The target is a rhodanese-related sulfurtransferase from Actinomycetes.

Target sequence: MAVDTAWGEIQGLEAAPGVRTVGELELIELVGQGAALIDCRTAGSFGGRTIPDSVLLPHDQVLERRSELNPGRLSILFCNGPQCPQSPDAIRQLLEVGYSADALAYYRGGMHDWVTLAMPTGPRED

Starting nanobody, numbered sequentially along the chain: EVQLVESGGGVVQPGGSLRLSCAASGFTFIFFAMYWYRQAAGIERELIASISLIGRTNYVDSVKGRFTISRDNSENTMYLQMNSLRAEDTGLYYCAAEDALRKFLRRPDPPDYWGQGTLVTVSS

This is the structural model for those sequences.
């Protein structure tokens, strides 16, 4: 599978104060416990693949579509990887409008790390 | 084939210590949450300790502070360090494993994997 190499600025380890950063193993565990996966990418990189059962919510639509998120359920936001600002931007926008930091998590590794580790993928549903 | 083999059980006096091991094979250990259960004679198995994929631990109140669960992913082995043992800790100790990747994928629920158990006797 081709890897999207559109590189931007390296993002910090934490997207925002109070928002936990998770890796692949913790993501797997949390989703198994009911957490939601939010794909913040605007473009269909990685061959139109995403992490299975992800909800597509591009970072530039997150505020207008914030009612699709459930703050009583952990939402794990991701994009292409550590050099992708899209998921940290989405997280920061939600916090600015009063979304609880406890309800958000940042999967910094994104699609790049997910695919590099040969983890299962599914189709993006627009 | 998935196998879980417990070892380290035995007879110990009250106040003593034992270290149980659970050697795993036939699967990718890092994707499994691991558990210790205990079964005293005539009662249902009870979960006593758990360790997640990332090493987060949980204990029932009766063992908290006395027992320590740990895992060594390079050796595919989980441990239970049991200190300050009491007569009521006597029972058959089982390790168990849950495939977190299958749960993540929401595939038809695979059976939990269980070892055969190792006996711990704390003699008064």

All structures and binding outcomes here are computed predictions, with no measurements behind them.

## Variant 1: L105F

Binder Leu105, in CDR3, rests against target loop residues Pro52 and Pro120. Does L105F make the nanobody bind better?

Prediction: No, it binds worse, and the starting design remains the incumbent. No reliable binding pose emerges, perhaps because the rigid ring fits between the prolines less well than leucine.

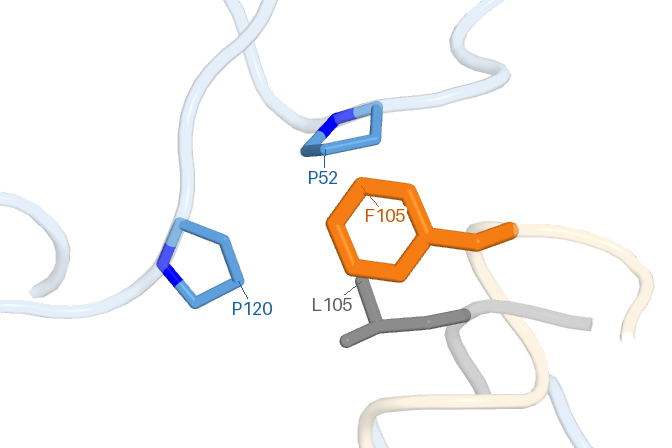
L105F, with the old side chain gray, the new one orange, and target Pro52 and Pro120 blue. Only one of the repeated predictions is pictured each time, with dashes for its possible hydrogen bonds; the text goes by what most predictions agree on, which may be fewer bonds.

## Variant 2: I30V

Binder Ile30, in CDR1, grazes Leu25 on a target helix. What would you expect from I30V?

Prediction: Expect roughly unchanged binding, so the incumbent stays. The smaller valine settles against Leu25, a contact that apparently adds little.

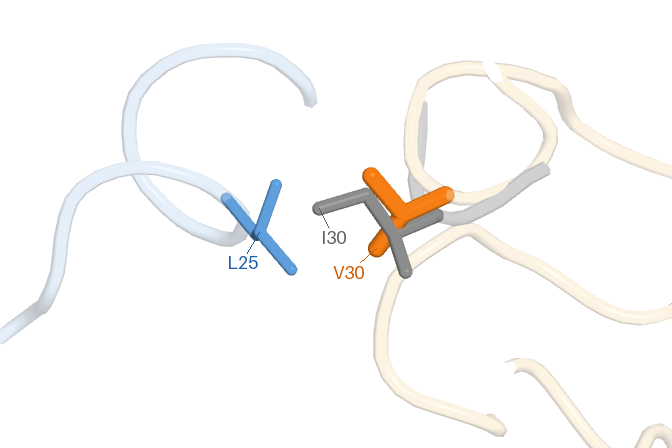
I30V beside target Leu25.

## Variant 3: I30L and L101Y

Binder Ile30 skims target Leu25, while Leu101 in CDR3 meets target Ile28 and Pro120. Can you tell me whether I30L with L101Y improves affinity?

Prediction: No, affinity drops sharply, and neither is kept. The binder cannot be placed with confidence. Tyrosine may be too bulky or polar for this hydrophobic spot, though either mutation could be responsible.

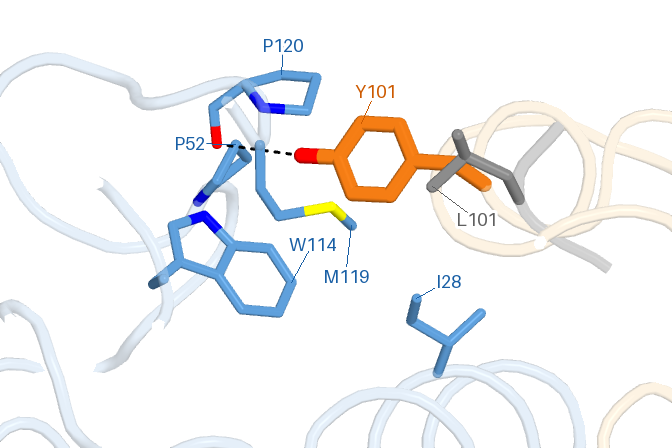
L101Y among target Ile28, Pro52, Trp114, Met119 and Pro120.

## Variant 4: S52G and P111R

Binder Ser52, in CDR2, hydrogen-bonds to target Glu29; Pro111, in CDR3, has no lasting target contact. Does S52G with P111R impair binding?

Prediction: No, binding improves, and this becomes the incumbent. Gly52 only brushes Glu29, and Arg111 finds no steady partner. Binder Leu53 gains target Ile28 and binder Phe104 gains target Pro120, while binder Lys103 leaves target Gly32. Glycine may let CDR2 settle differently, but the two effects cannot be separated.

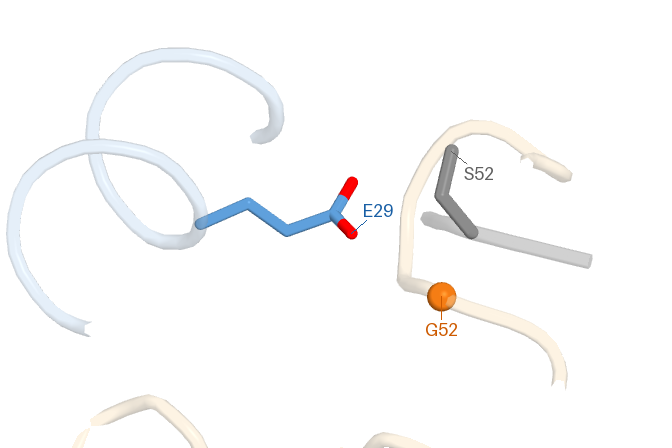
S52G beside target Glu29.

## Variant 5: F104W

Binder Phe104, in CDR3, nestles among target Leu27, Ile28, Val31, Ile51, Pro52, Trp114 and Pro120. By your best estimate, does F104W strengthen, weaken or preserve binding?

Prediction: It weakens binding, so Phe104 stays. Tryptophan hydrogen-bonds to the Pro52 backbone but loses Leu27 and Ile51, and binder Leu105 loses Pro120. The new bond seemingly cannot repay the poorer hydrophobic fit.

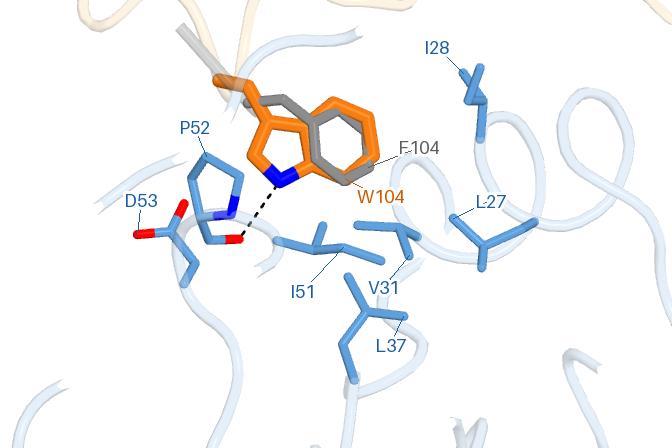
F104W among target Leu27, Ile28, Val31, Ile51 and Pro52.

## Variant 6: R56N and L101Q

Binder Arg56, in CDR2, lies near the similarly charged target Arg20, and binder Leu101 touches target Ile28. Do R56N and L101Q make the nanobody bind better?

Prediction: No, it binds worse, and the incumbent stands. Asn56 hydrogen-bonds to target Glu29, Gln101 shifts to target Met119, and binder Lys103 regains target Gly32. Losing leucine's hydrophobic contact may outweigh these gains.

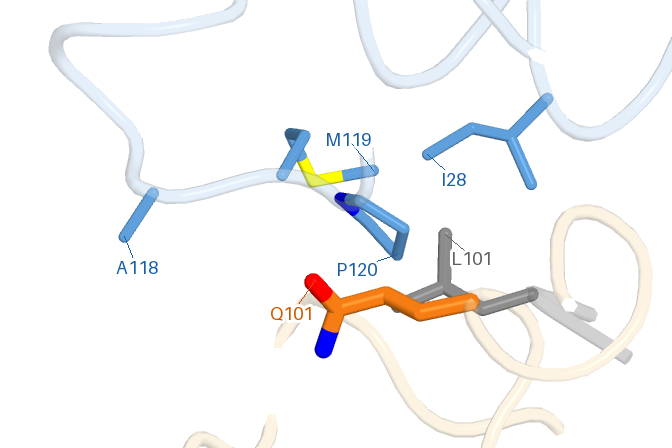
L101Q near target Ile28, Ala118, Met119 and Pro120.

## Variant 7: R102Y

Binder Arg102, in CDR3, has no consistent target partner. What would you expect from R102Y?

Prediction: Expect stronger binding, probably, and a new incumbent. Tyr102 also lacks a steady partner. Elsewhere, binder Arg106 gains a salt bridge with target Asp53, binder Lys103 and Leu105 pick up target Gly32 and Pro52 respectively, and binder Phe104 loses target Pro120. The benefit may come indirectly, through the shape of the loop.

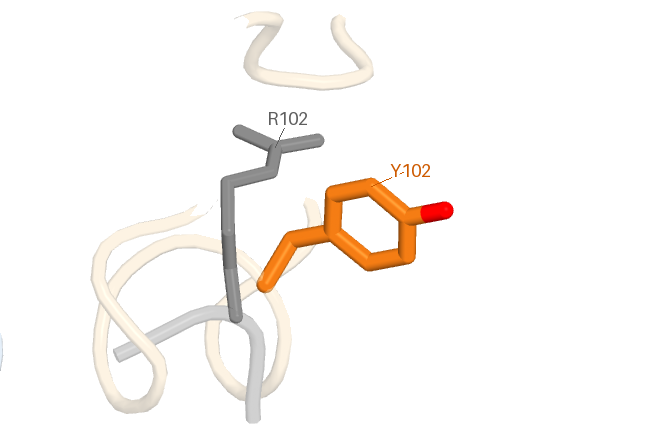
R102Y, with no target residue near enough to draw.

## Variant 8: K103R and F104L

Binder Lys103, in CDR3, lies against target Gly32. Binder Phe104 fills a pocket of target Leu27, Ile28, Val31, Leu37, Ile51, Pro52 and Trp114. Can you tell me whether K103R with F104L improves affinity?

Prediction: No, affinity drops, and both are discarded. Arg103 touches Val31 and forms a salt bridge with target Asp53, but Leu104 reaches only Ile28 and Trp114. Leucine probably leaves the pocket underfilled.

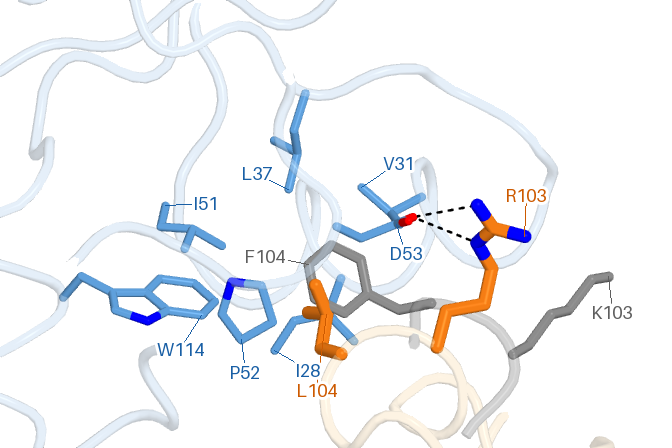
F104L and K103R near target Ile28, Val31, Asp53 and Trp114, with the old binder overlaid on the new pose.

## Variant 9: R106K and D112V

In CDR3, Arg106 pairs with target Asp53, while Asp112 makes no lasting target contact. Does R106K with D112V impair binding?

Prediction: No, binding improves, and both join the incumbent. Lys106 keeps the salt bridge and Val112 has no steady partner, so the contacts do not explain the gain.

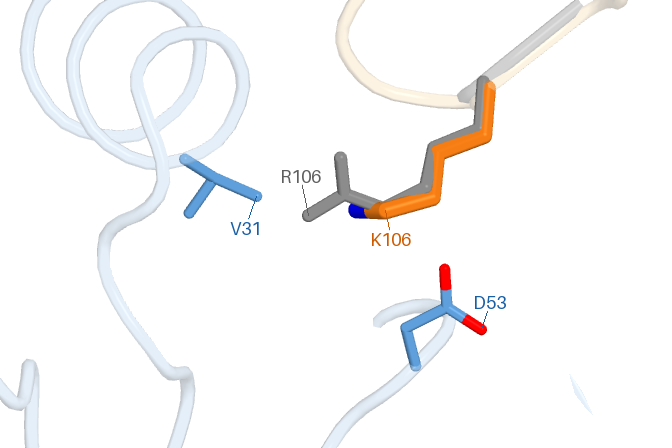
R106K beside target Val31 and Asp53.

## Variant 10: A100I and L101I

In CDR3, Ala100 grazes target Ile28, and Leu101 spans target Ile28 and Pro120. Would you estimate that A100I with L101I strengthens, weakens or preserves binding?

Prediction: The pair greatly weakens it and is dropped. Both isoleucines touch Ile28, but Ile101 misses Pro120, and binder Phe104 loses target Leu27 and Ile51. Adjacent beta-branched residues may distort the loop and partly unseat the ring.

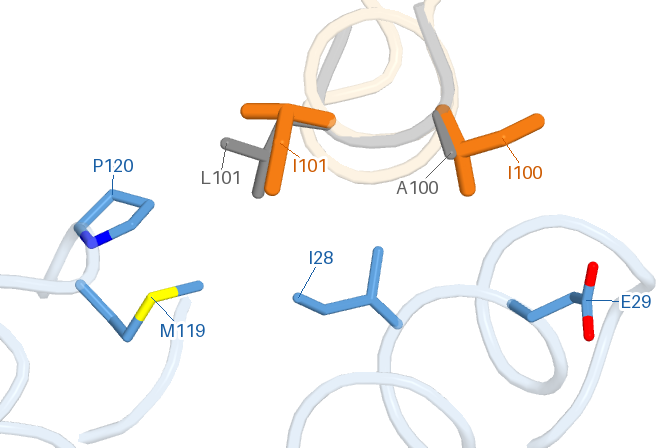
L101I and A100I near target Ile28, Glu29, Met119 and Pro120.

## Variant 11: L53H and A100W

Binder Leu53, in CDR2, covers target Leu25, Ile28 and Glu29, with a backbone hydrogen bond to Glu29. Binder Ala100 just reaches Ile28. Do L53H and A100W make the nanobody bind better?

Prediction: No, it binds far worse, and the incumbent holds. No dependable pose is found. Histidine's polarity, tryptophan's bulk or both may spoil the fit against the target helix.

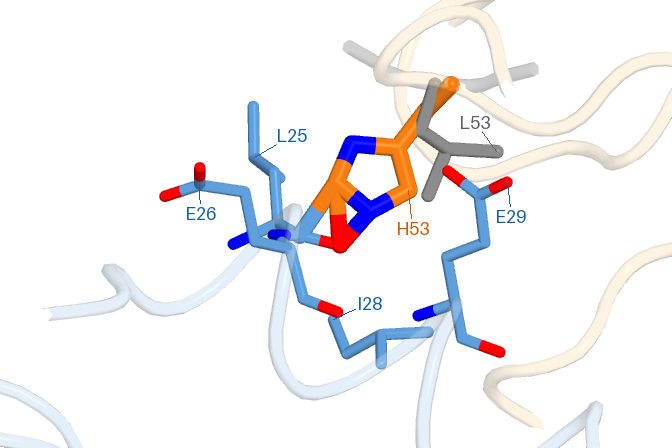
L53H against target Leu25, Glu26, Ile28 and Glu29.

## Variant 12: L53D and K103N

Binder Leu53 lies across target Leu25, Ile28 and Glu29, and binder Lys103 meets target Gly32. What would you expect from L53D with K103N?

Prediction: Expect much weaker binding, so neither is kept. The binder's placement is uncertain. Aspartate would put a negative charge beside hydrophobic residues and acidic Glu29, a plausible cause, although K103N may contribute.

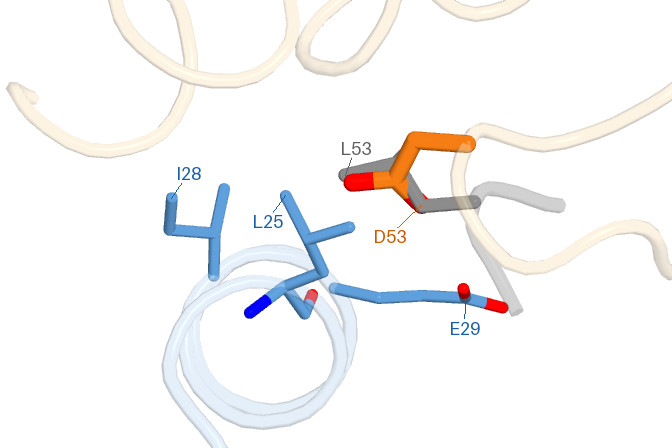
L53D against target Leu25, Ile28 and Glu29.

## Variant 13: K103Y and F104W

Binder Lys103 touches target Gly32, and binder Phe104 occupies the hydrophobic pocket. Can you tell me whether K103Y with F104W improves affinity?

Prediction: No, affinity falls steeply, and the incumbent stays. Tyr103 makes no stable contact, Trp104 misses target Leu37, Ile51 and Pro52, and binder Leu101 trades target Pro120 for Met119. Tryptophan again seems too large to sit well, and K103Y may add to the cost.

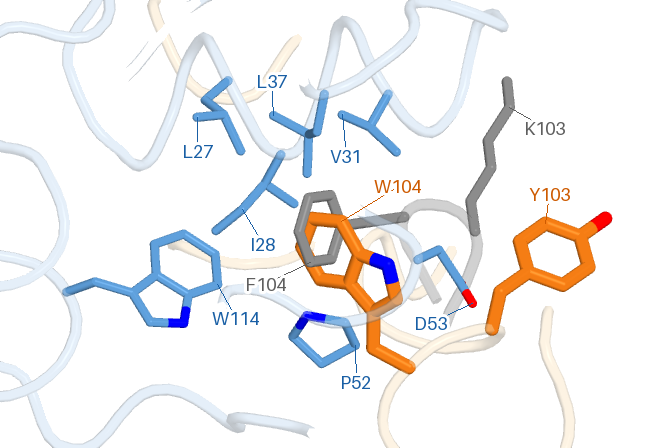
F104W and K103Y near target Leu27, Ile28, Val31 and Trp114, with the old binder overlaid on the new pose.

## Variant 14: I30V and F104T

Binder Ile30 brushes target Leu25, while binder Phe104 sits in the pocket around target Ile28 and Trp114. Does I30V with F104T impair binding?

Prediction: Yes, severely, and both are discarded. No convincing pose results. Because I30V alone made little difference earlier, the likely cause is small, polar threonine failing to fill the pocket.

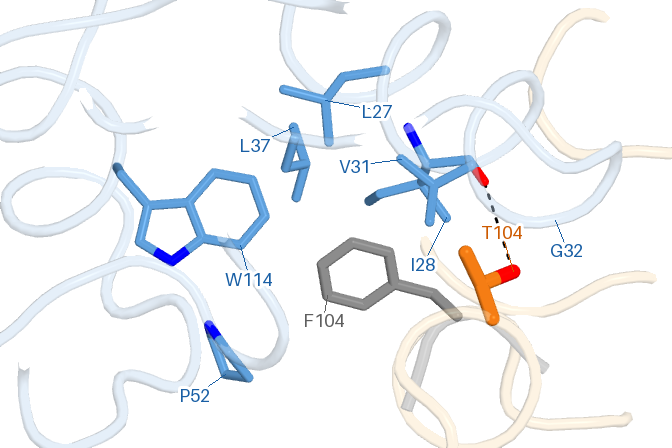
F104T among target Leu27, Ile28, Val31, Leu37, Pro52 and Trp114.

## Variant 15: I30M and R56D

Binder Ile30 lightly touches target Leu25, and binder Arg56 now has no regular partner. By your estimate, does I30M with R56D strengthen, weaken or preserve binding?

Prediction: The pair weakens it and is dropped. Met30 rests on Leu25, but Asp56 lies near target Glu29 and may repel it. Target Pro120 passes from binder Leu101 to Phe104, and binder Leu105 loses target Pro52.

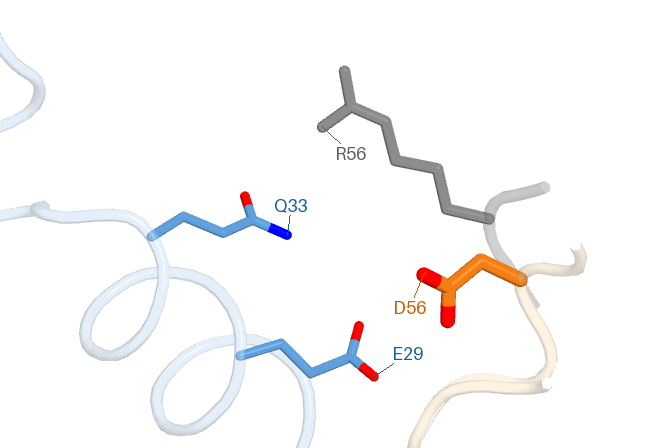
R56D near target Glu29 and Gln33.

## Variant 16: G52S and Y102L

Binder Gly52 skims target Glu29, and binder Tyr102 has no persistent target contact. Do G52S and Y102L make the nanobody bind better?

Prediction: No, it binds worse, and the incumbent remains. Ser52 also merely skims Glu29 and Leu102 finds no steady partner, leaving the loss unexplained by contacts.

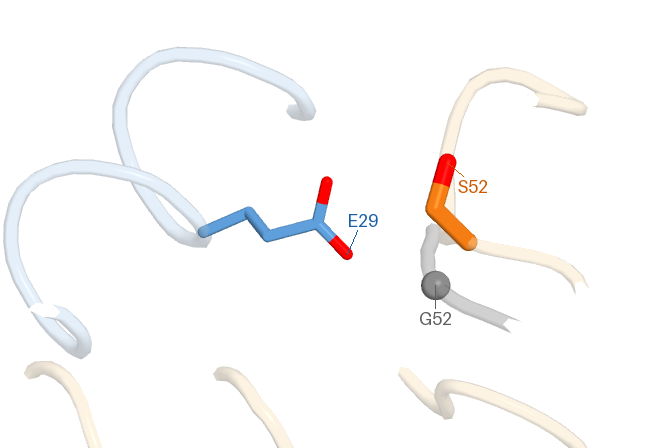
G52S beside target Glu29.

## What this target wants

The best design is variant 9, carrying S52G, R102Y, R106K, P111R and D112V. It is predicted to bind far better than the start, with moderate confidence in its modelled interface.

Final sequence: EVQLVESGGGVVQPGGSLRLSCAASGFTFIFFAMYWYRQAAGIERELIASIGLIGRTNYVDSVKGRFTISRDNSENTMYLQMNSLRAEDTGLYYCAAEDALYKFLKRPDPRVYWGQGTLVTVSS

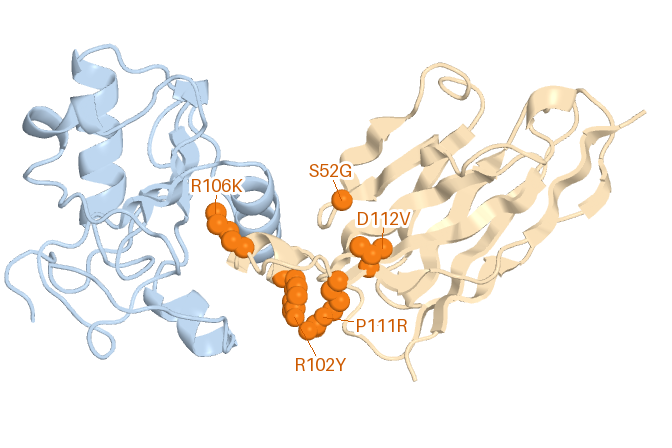
The final complex, with the target pale blue, the binder pale orange and side chains that differ from the start as orange spheres.

The predictions favor hydrophobic cover for the target helix around Leu25 and Ile28, supplied by binder Phe31, Leu53 and Ile54. They favor phenylalanine at binder position 104, where every variant with a larger or smaller side chain fares worse. Binder Leu101 and Leu105 extend the patch to target Pro120 and Pro52. At its edge, binder Lys103 meets target Gly32, and positively charged Lys106 pairs with target Asp53.

They disfavor variants with polar residues at binder positions 53 or 101, extra bulk at 100, or acidic residues near target Glu29, although this evidence comes from paired mutations. Every predicted gain keeps the central hydrophobic residues, and R102Y suggests that even a position without steady target contact can help.